The target is a DUF736 domain-containing protein from Hyphomicrobiales: MTELSNFIRFNEDGTLSGNIASIAYDIDVAGEPYTSTNKDAPVYRIFAKSPRGRRVELGGIWKKKNQNGGDYLSLSVSTGHGRLNANLGRYPGQDDEDLMAVIPWD

The starting binder is a nanobody, numbered sequentially along its chain: QLQLVESGGGLVQAGGSLRLSCTASGSMGPVGWFRQGPGKEREFVASISKSGSNTYYADSVKGRFTISRDNAKNTLYLQMNSLKSEDTAVYYCAALVGKSKMQLFDHWGKGTRVTVSS

Here is the predicted structure of the unmutated complex.
């Protein structure tokens, strides 16, 4: 079993699963598809379980355009230790289009 | 152009059951149910993989709702048990038709109304 961190996986049922981790936190997350007429709304809502098992919405994933006009996904979530803002890219060393790395902004 | 038609909505007393259907004009990839209650944003309810082997439920419906599909009939189902007043909504089926790296549901039905009375 490979223990991955800082990833998002696109599940076969259209939801997401993943993990965000740092020295201050290590949180398993789930993503549910979200649809809104608001063009600024996320395309996924991101949830996690609190230490006592409560479902908490942490933030979301947005579809964005880069400087060259290409599509990418960005993640923004509240970790309890500040807000994590990240891009989703291919996970290093994996040839799996459904597995994405969480790449924090600077 | 894929078309999705929901049916099975209606008025039901709290604690009751309903079964929703969604018939597609062609084959579908992953499919799911969403709902929009009065004055609320549309929310995810449940999804199922193309093969039917993987399912996911929002916490608010887990244990009460069951999603299933019949690929031979291009039909998606939602069995709703132990209905509550907060389940009152217009229910939409949605499908992902092609392979997309973004995995976004891109085809939607017109919805079917479910009203749960106390």
């Amino acid at each position: 079993m490979t223990e991955l961190s800082n990833f998002i996986r696109f599940n076969e049922d259209g939801t997401l699963s993943g993990n965000i981790a740092s020295i201050a936190y290590d949180i398993d997350v789930a993503g549910e598809p979200y649809t809104s007429t608001n063009k600024d709304a996320p395309v996924y809502r991101i949830f996690a379980k609190s230490p006592r098992g409560r479902r908490v919405e942490l933030g979301g994933i947005w579809k964005k355009k880069n400087q060259n006009g290409g599509d990418y996904l960005s993640l923004s979530v509240s970790t309890g230790h500040g807000r994590l803002n990240a891009n989703l890219g291919r996970y290093p060393g994996q040839d799996d289009e459904d597995l994405m790395a969480v790449i924090p902004w600077d | 152009q894929l078309q999705l038609v929901e049916s099975g909505g209606g008025l039901v007393q709290a604690g009751g059951s309903l079964r929703l259907s969604c018939t597609a004009s062609g084959s579908m990839g992953p499919v799911g149910w969403f709902r929009q209650g009065p004055g609320k944003e549309r929310e995810f309810v449940a999804s199922i993989s193309k093969s039917g082997s993987n399912t996911y439920y929002a916490d608010s419906v887990k244990g009460r709702f069951t999603i299933s599909r019949d690929n031979a009939k291009n039909t998606l189902y939602l069995q709703m048990n132990s209905l509550k007043s907060e389940d009152t909504a217009v229910y939409y089926c949605a499908a992902l038709v092609g392979k997309s790296k973004m995995q976004l549901f891109d085809h939607w039905g017109k919805g079917t109304r479910v009203t749960v009375s106390s």

All structures and outcomes here are computed predictions about the binding interface, not measurements.

Problem: Is the binder mutation S53K predicted to strengthen binding?

Solution: No, predicted binding stays about the same. Ser53 only grazes target Glu12, and lysine finds no lasting partner despite that nearby negative charge. The starting design remains the parent, the best design so far, on which each candidate is built.

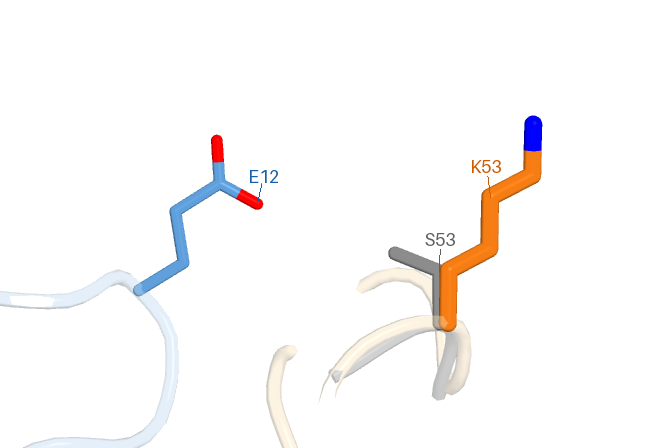
S53K beside target Glu12, with the old side chain gray, the new one orange and target residues blue. The close-ups each come from a single predicted structure, whose polar contacts are dashed; the text follows the consensus of the predictions, so the two can differ.

Problem: Is T55H a gain, a loss or neutral for modelled binding?

Solution: Neutral. Threonine and histidine both just brush target Asp13, so the ring appears to add nothing. The parent keeps Thr55.

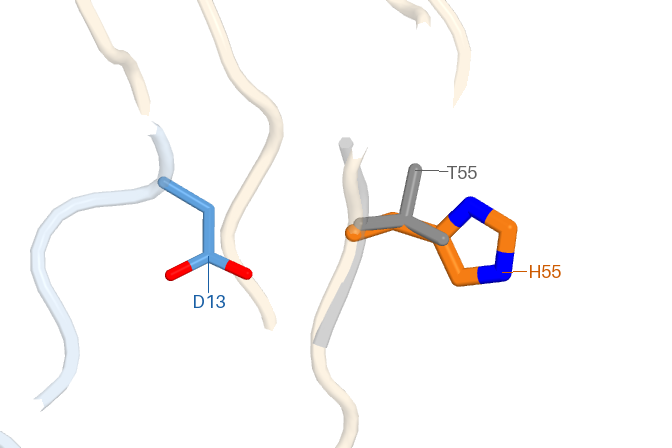
T55H beside target Asp13.

Problem: Is it true that I48E/Q103V leaves predicted binding unaffected?

Solution: No, predicted binding drops sharply. In the parent, Ile48 scarcely reaches target Asp13 and Gln103 has no stable contact, yet the candidate cannot be placed reliably on the target. These contacts do not explain the loss, and neither mutation can be blamed alone.

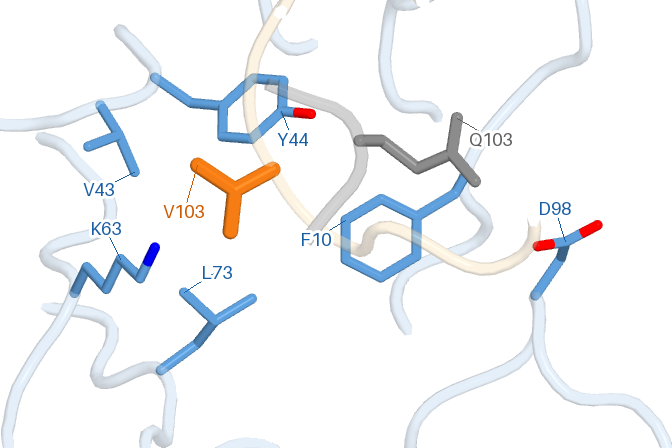
Q103V with target Phe10, Val43, Tyr44, Lys63, Leu73 and Asp98.

Problem: Is the S49K/Y56H candidate expected to bind more tightly than the parent?

Solution: No, it is predicted to bind far less tightly. The parent's Ser49 rests against target Glu12, while its Tyr56 lies against target Thr15 and Glu32 and hydrogen-bonds to the latter. With both replaced, no convincing complex emerges. Lysine may crowd the site, histidine may fall short of Glu32, or both.

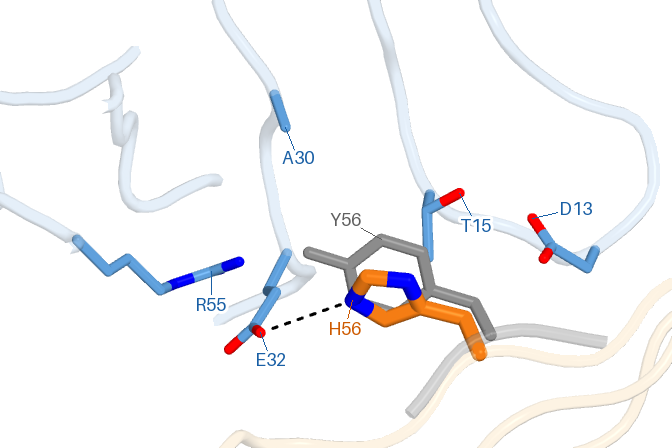
Y56H with target Asp13, Thr15, Ala30, Glu32 and Arg55.

Problem: Up, down or flat: where does S49R send computed binding?

Solution: Far down. Serine fits against target Glu12, whereas arginine leaves the binder without a dependable position. Arginine could in principle pair with glutamate, so the likely trouble is size, which would also fit the earlier candidate carrying lysine here.

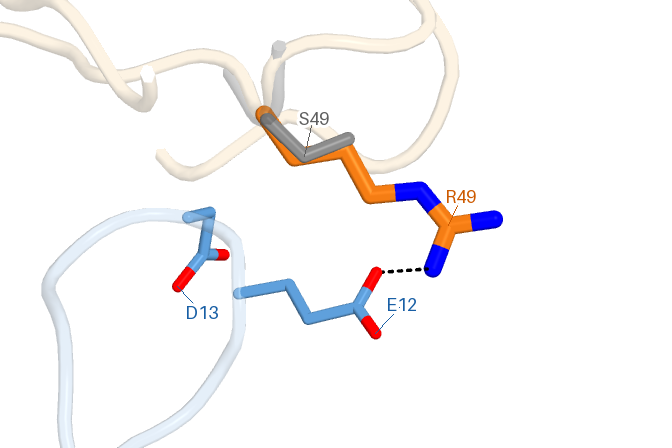
S49R beside target Glu12 and Asp13.

Problem: Is Y56M tolerated without loss of predicted affinity?

Solution: No, much of the predicted affinity is lost, and the binding mode becomes uncertain. Methionine has neither a flat ring to lay against target Thr15 and Glu32 nor a hydroxyl to offer Glu32. Either feature may be why Tyr56 matters.

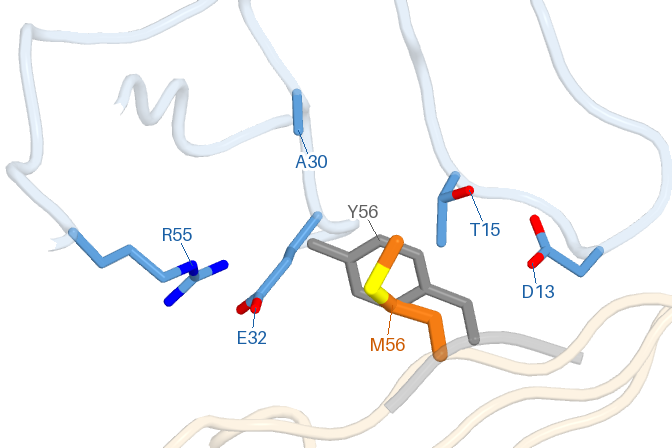
Y56M with target Asp13, Thr15, Ala30, Glu32 and Arg55.

Problem: Does I48H strengthen binding in the model?

Solution: No, modelled binding gets weaker. Both residues make only glancing contact with target Asp13, so the contacts offer no explanation. Isoleucine may instead support the nanobody's own fold, a role that would suit neither histidine nor the earlier glutamate.

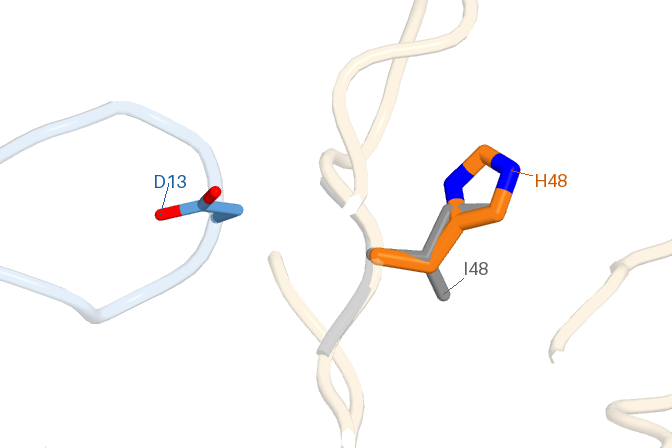
I48H beside target Asp13.

Problem: Which label fits the predicted effect of L104E on binding: gain, loss or neutral?

Solution: Loss, and a large one. Leu104 nestles against target Val43 and Tyr44, while the glutamate candidate has no trustworthy bound arrangement. Burying a charge against this hydrophobic patch is probably too costly.

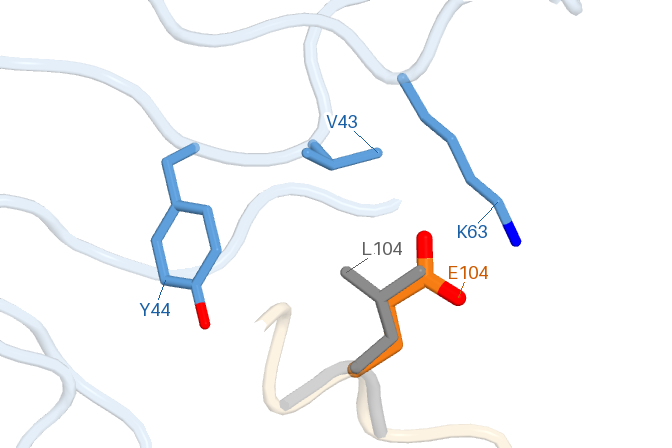
L104E with target Val43, Tyr44 and Lys63.

Problem: Would F105Y leave computed binding unaffected?

Solution: No, computed binding falls steeply. Phe105 sits against target Pro33, a favorable pairing of aromatic ring and proline, but with tyrosine the complex is no longer well defined. Only a hydroxyl is added, suggesting that the site lacks room or a partner for it.

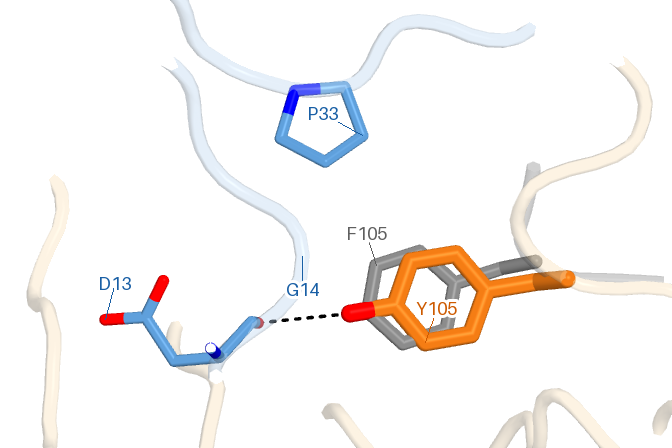
F105Y with target Asp13, Gly14 and Pro33.

Problem: Does the S47I candidate bind more tightly than the parent in the prediction?

Solution: No, predicted binding is much weaker. Ser47 touches target Asp13 and hydrogen-bonds to its backbone. Isoleucine is bulkier and has no hydroxyl, which may be why this candidate finds no reliable fit.

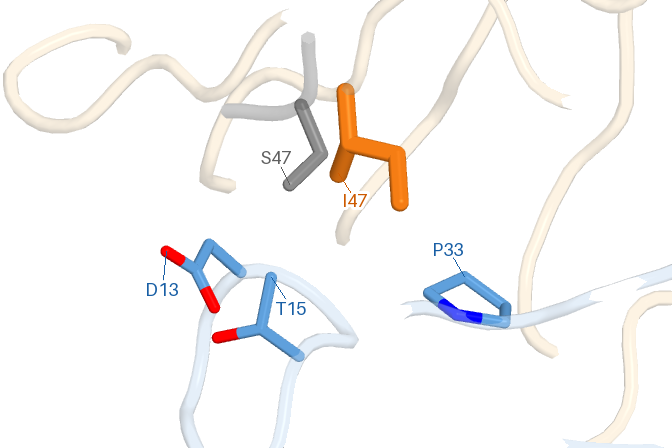
S47I with target Asp13, Thr15 and Pro33.

Problem: Does predicted binding go up, go down or stay flat with M102F?

Solution: Up. Met102 already lies against target Asp71, Tyr72 and Leu73. Phenylalanine keeps those contacts, reaches target Lys63 and hydrogen-bonds through its own backbone to target Tyr44. The rigid ring plausibly fills this surface better and settles the binder's loop. This candidate becomes the parent.

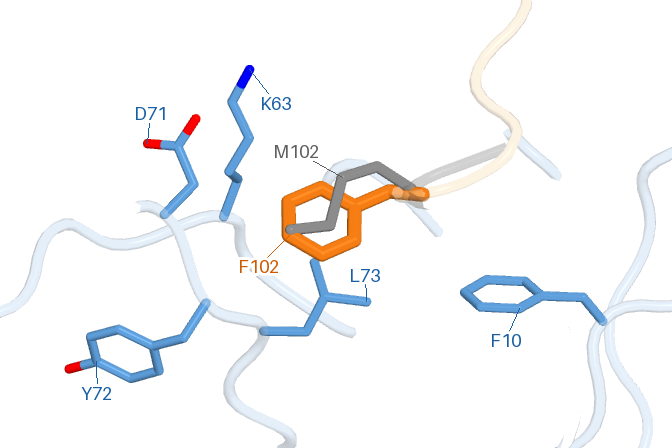
M102F with target Phe10, Lys63, Asp71, Tyr72 and Leu73.

Problem: Can the parent take P30N/Q103Y without losing modelled affinity?

Solution: No, modelled affinity suffers badly, and no credible complex forms. The parent's Pro30 contacts target Asp13, and its Gln103 now leans on target Phe10 and makes a backbone hydrogen bond to target Tyr44. Losing proline's rigidity or adding tyrosine's bulk could be responsible, but the effects cannot be separated.

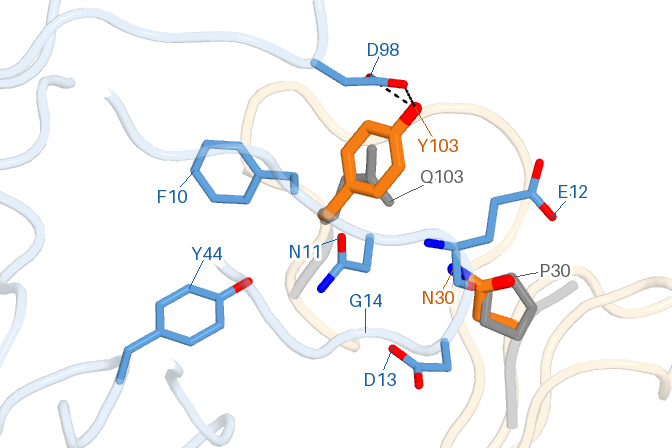
P30N/Q103Y with target residues including Phe10, Asp13, Tyr44 and Asp98.

Problem: Is K50R expected to strengthen binding?

Solution: No, expected binding hardly moves. Neither lysine nor arginine holds a contact with the target. A hydrogen bond appears between binder Asn54 and target Glu12 without evident benefit, and the parent keeps Lys50.

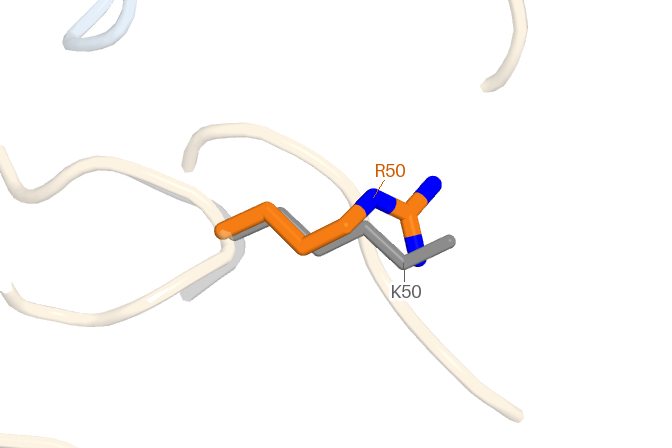
K50R, with no target residue near enough to draw.

Problem: Does F102L/F105Y count as a gain, a loss or neutral for predicted binding?

Solution: A large loss, with the binder's placement left in doubt. The candidate gives up the Phe102 ring and alters Phe105, which in this parent covers target Gly14 and Pro33. F105Y was very damaging alone in the starting design, so it may be enough to explain this result.

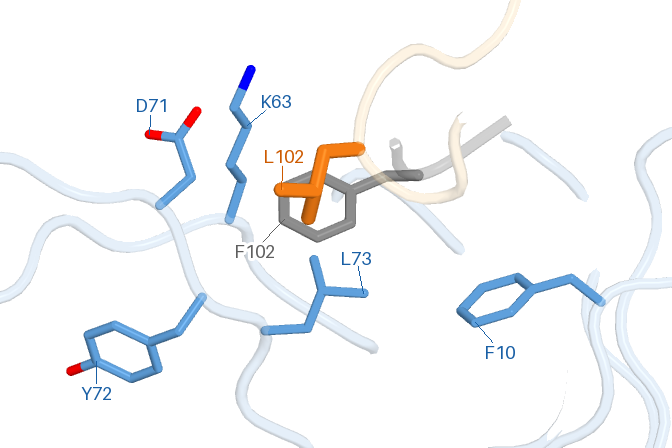
F102L, from F102L/F105Y, with target Phe10, Lys63, Asp71, Tyr72 and Leu73.

Problem: Is it true that F102L alone leaves modelled binding unaffected?

Solution: No, modelled binding drops, though less than for the pair. Leucine retains target Asp71 and Leu73 but loses Lys63, Tyr72 and the hydrogen bond to Tyr44. Binder Gln103 also lets go of target Phe10 and Tyr44. Binder Lys101 picks up target Phe10 and Glu97, hydrogen-bonding to the latter's backbone, but this does not compensate. With methionine and leucine both behind it, phenylalanine seems to position the surrounding loop best, and it stays.

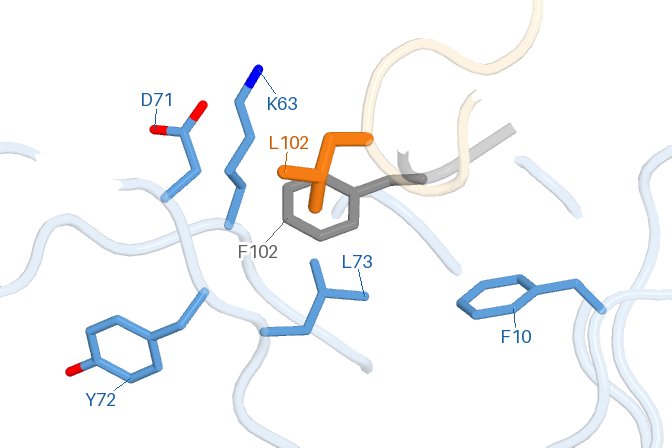
F102L with target Phe10, Lys63, Asp71, Tyr72 and Leu73.

Problem: Is the N54S/L96I candidate predicted to hold the target more tightly than the parent does?

Solution: Yes, predicted binding is tighter. Asn54 only skims target Glu12 and Asp13, whereas the shorter serine settles against Asp13 and hydrogen-bonds to it. Leu96 has no persistent contact, and isoleucine just reaches target Gly14. The new hydrogen bond is a plausible cause, but neither mutation is tested alone. Both pass into the parent.

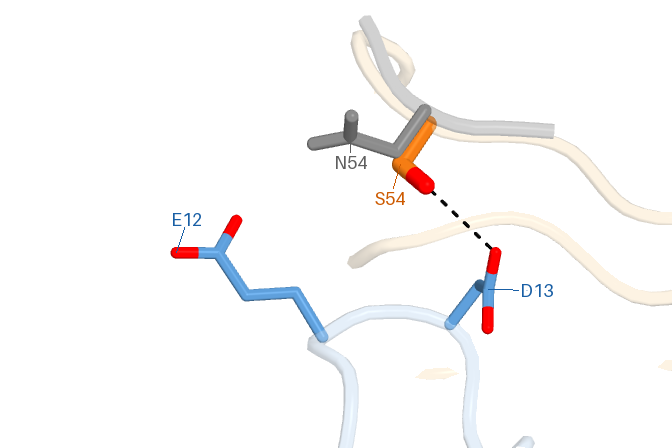
N54S beside target Glu12 and Asp13.

Problem: Up, down or flat: how does Q103R affect computed binding?

Solution: Up. In this parent, Gln103 rests on target Phe10, bonds through its backbone to target Tyr44 and hydrogen-bonds to target Asp98. Arginine preserves the Phe10 and Tyr44 contacts and forms a salt bridge with Asp98. Its long chain probably maintains the packing while delivering a complementary charge. The mutation is kept.

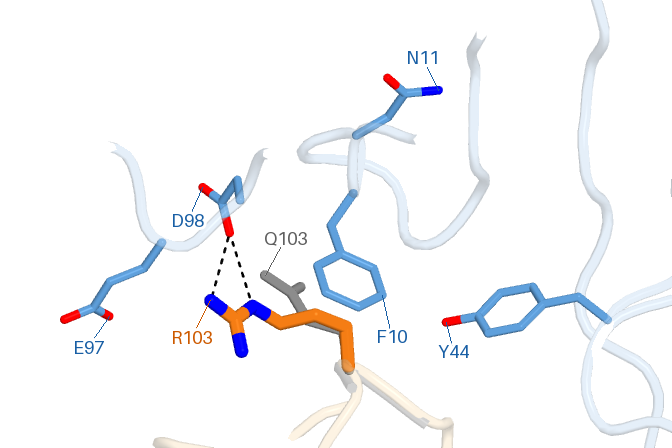
Q103R with target Phe10, Asn11, Tyr44, Glu97 and Asp98.

The best design overall carries N54S/L96I/M102F/Q103R, has a confidently modelled interface and is predicted to bind far better than the start: QLQLVESGGGLVQAGGSLRLSCTASGSMGPVGWFRQGPGKEREFVASISKSGSSTYYADSVKGRFTISRDNAKNTLYLQMNSLKSEDTAVYYCAAIVGKSKFRLFDHWGKGTRVTVSS

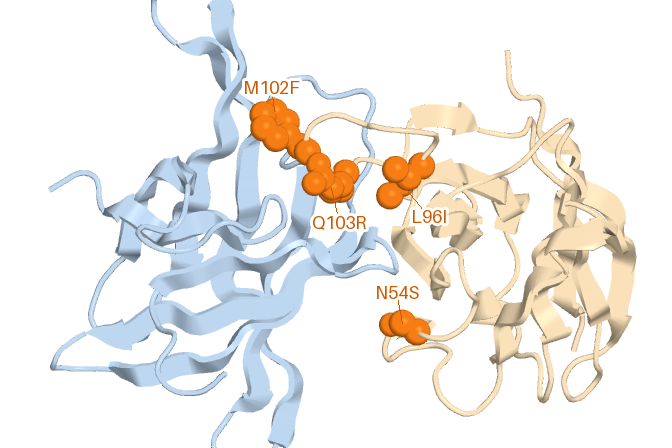
The final complex, with the target pale blue, the binder pale orange and the mutated side chains as orange spheres.

What, then, does this target want from a binder? In the binder's long loop, the predictions favor an aromatic Phe102 against target Lys63 and Asp71 to Leu73, and a positive Arg103 beside target Asp98. They also favor a hydrophobic Leu104 on target Val43 and Tyr44, and the plain ring of Phe105 on target Gly14 and Pro33.

Around the target's acidic Glu12 and Asp13, they favor small polar side chains: binder Ser47, Ser49 and Ser54, the last supported only together with Ile96. Binder Tyr56 supplies a ring and hydroxyl for target Thr15 and Glu32. Other modelled contacts remain untested, including those of binder Phe34, Phe44 and Trp108 and the salt bridge from binder Asp59 to target Arg55.

The predictions discourage bulk at binder positions 47 and 49, a negative charge at 104, a hydroxyl at 105, and the replacements tried for Ile48 and Tyr56. Added positive charge is favored where it reaches a specific partner while preserving the packing, and an acidic neighborhood alone does not appear to be enough.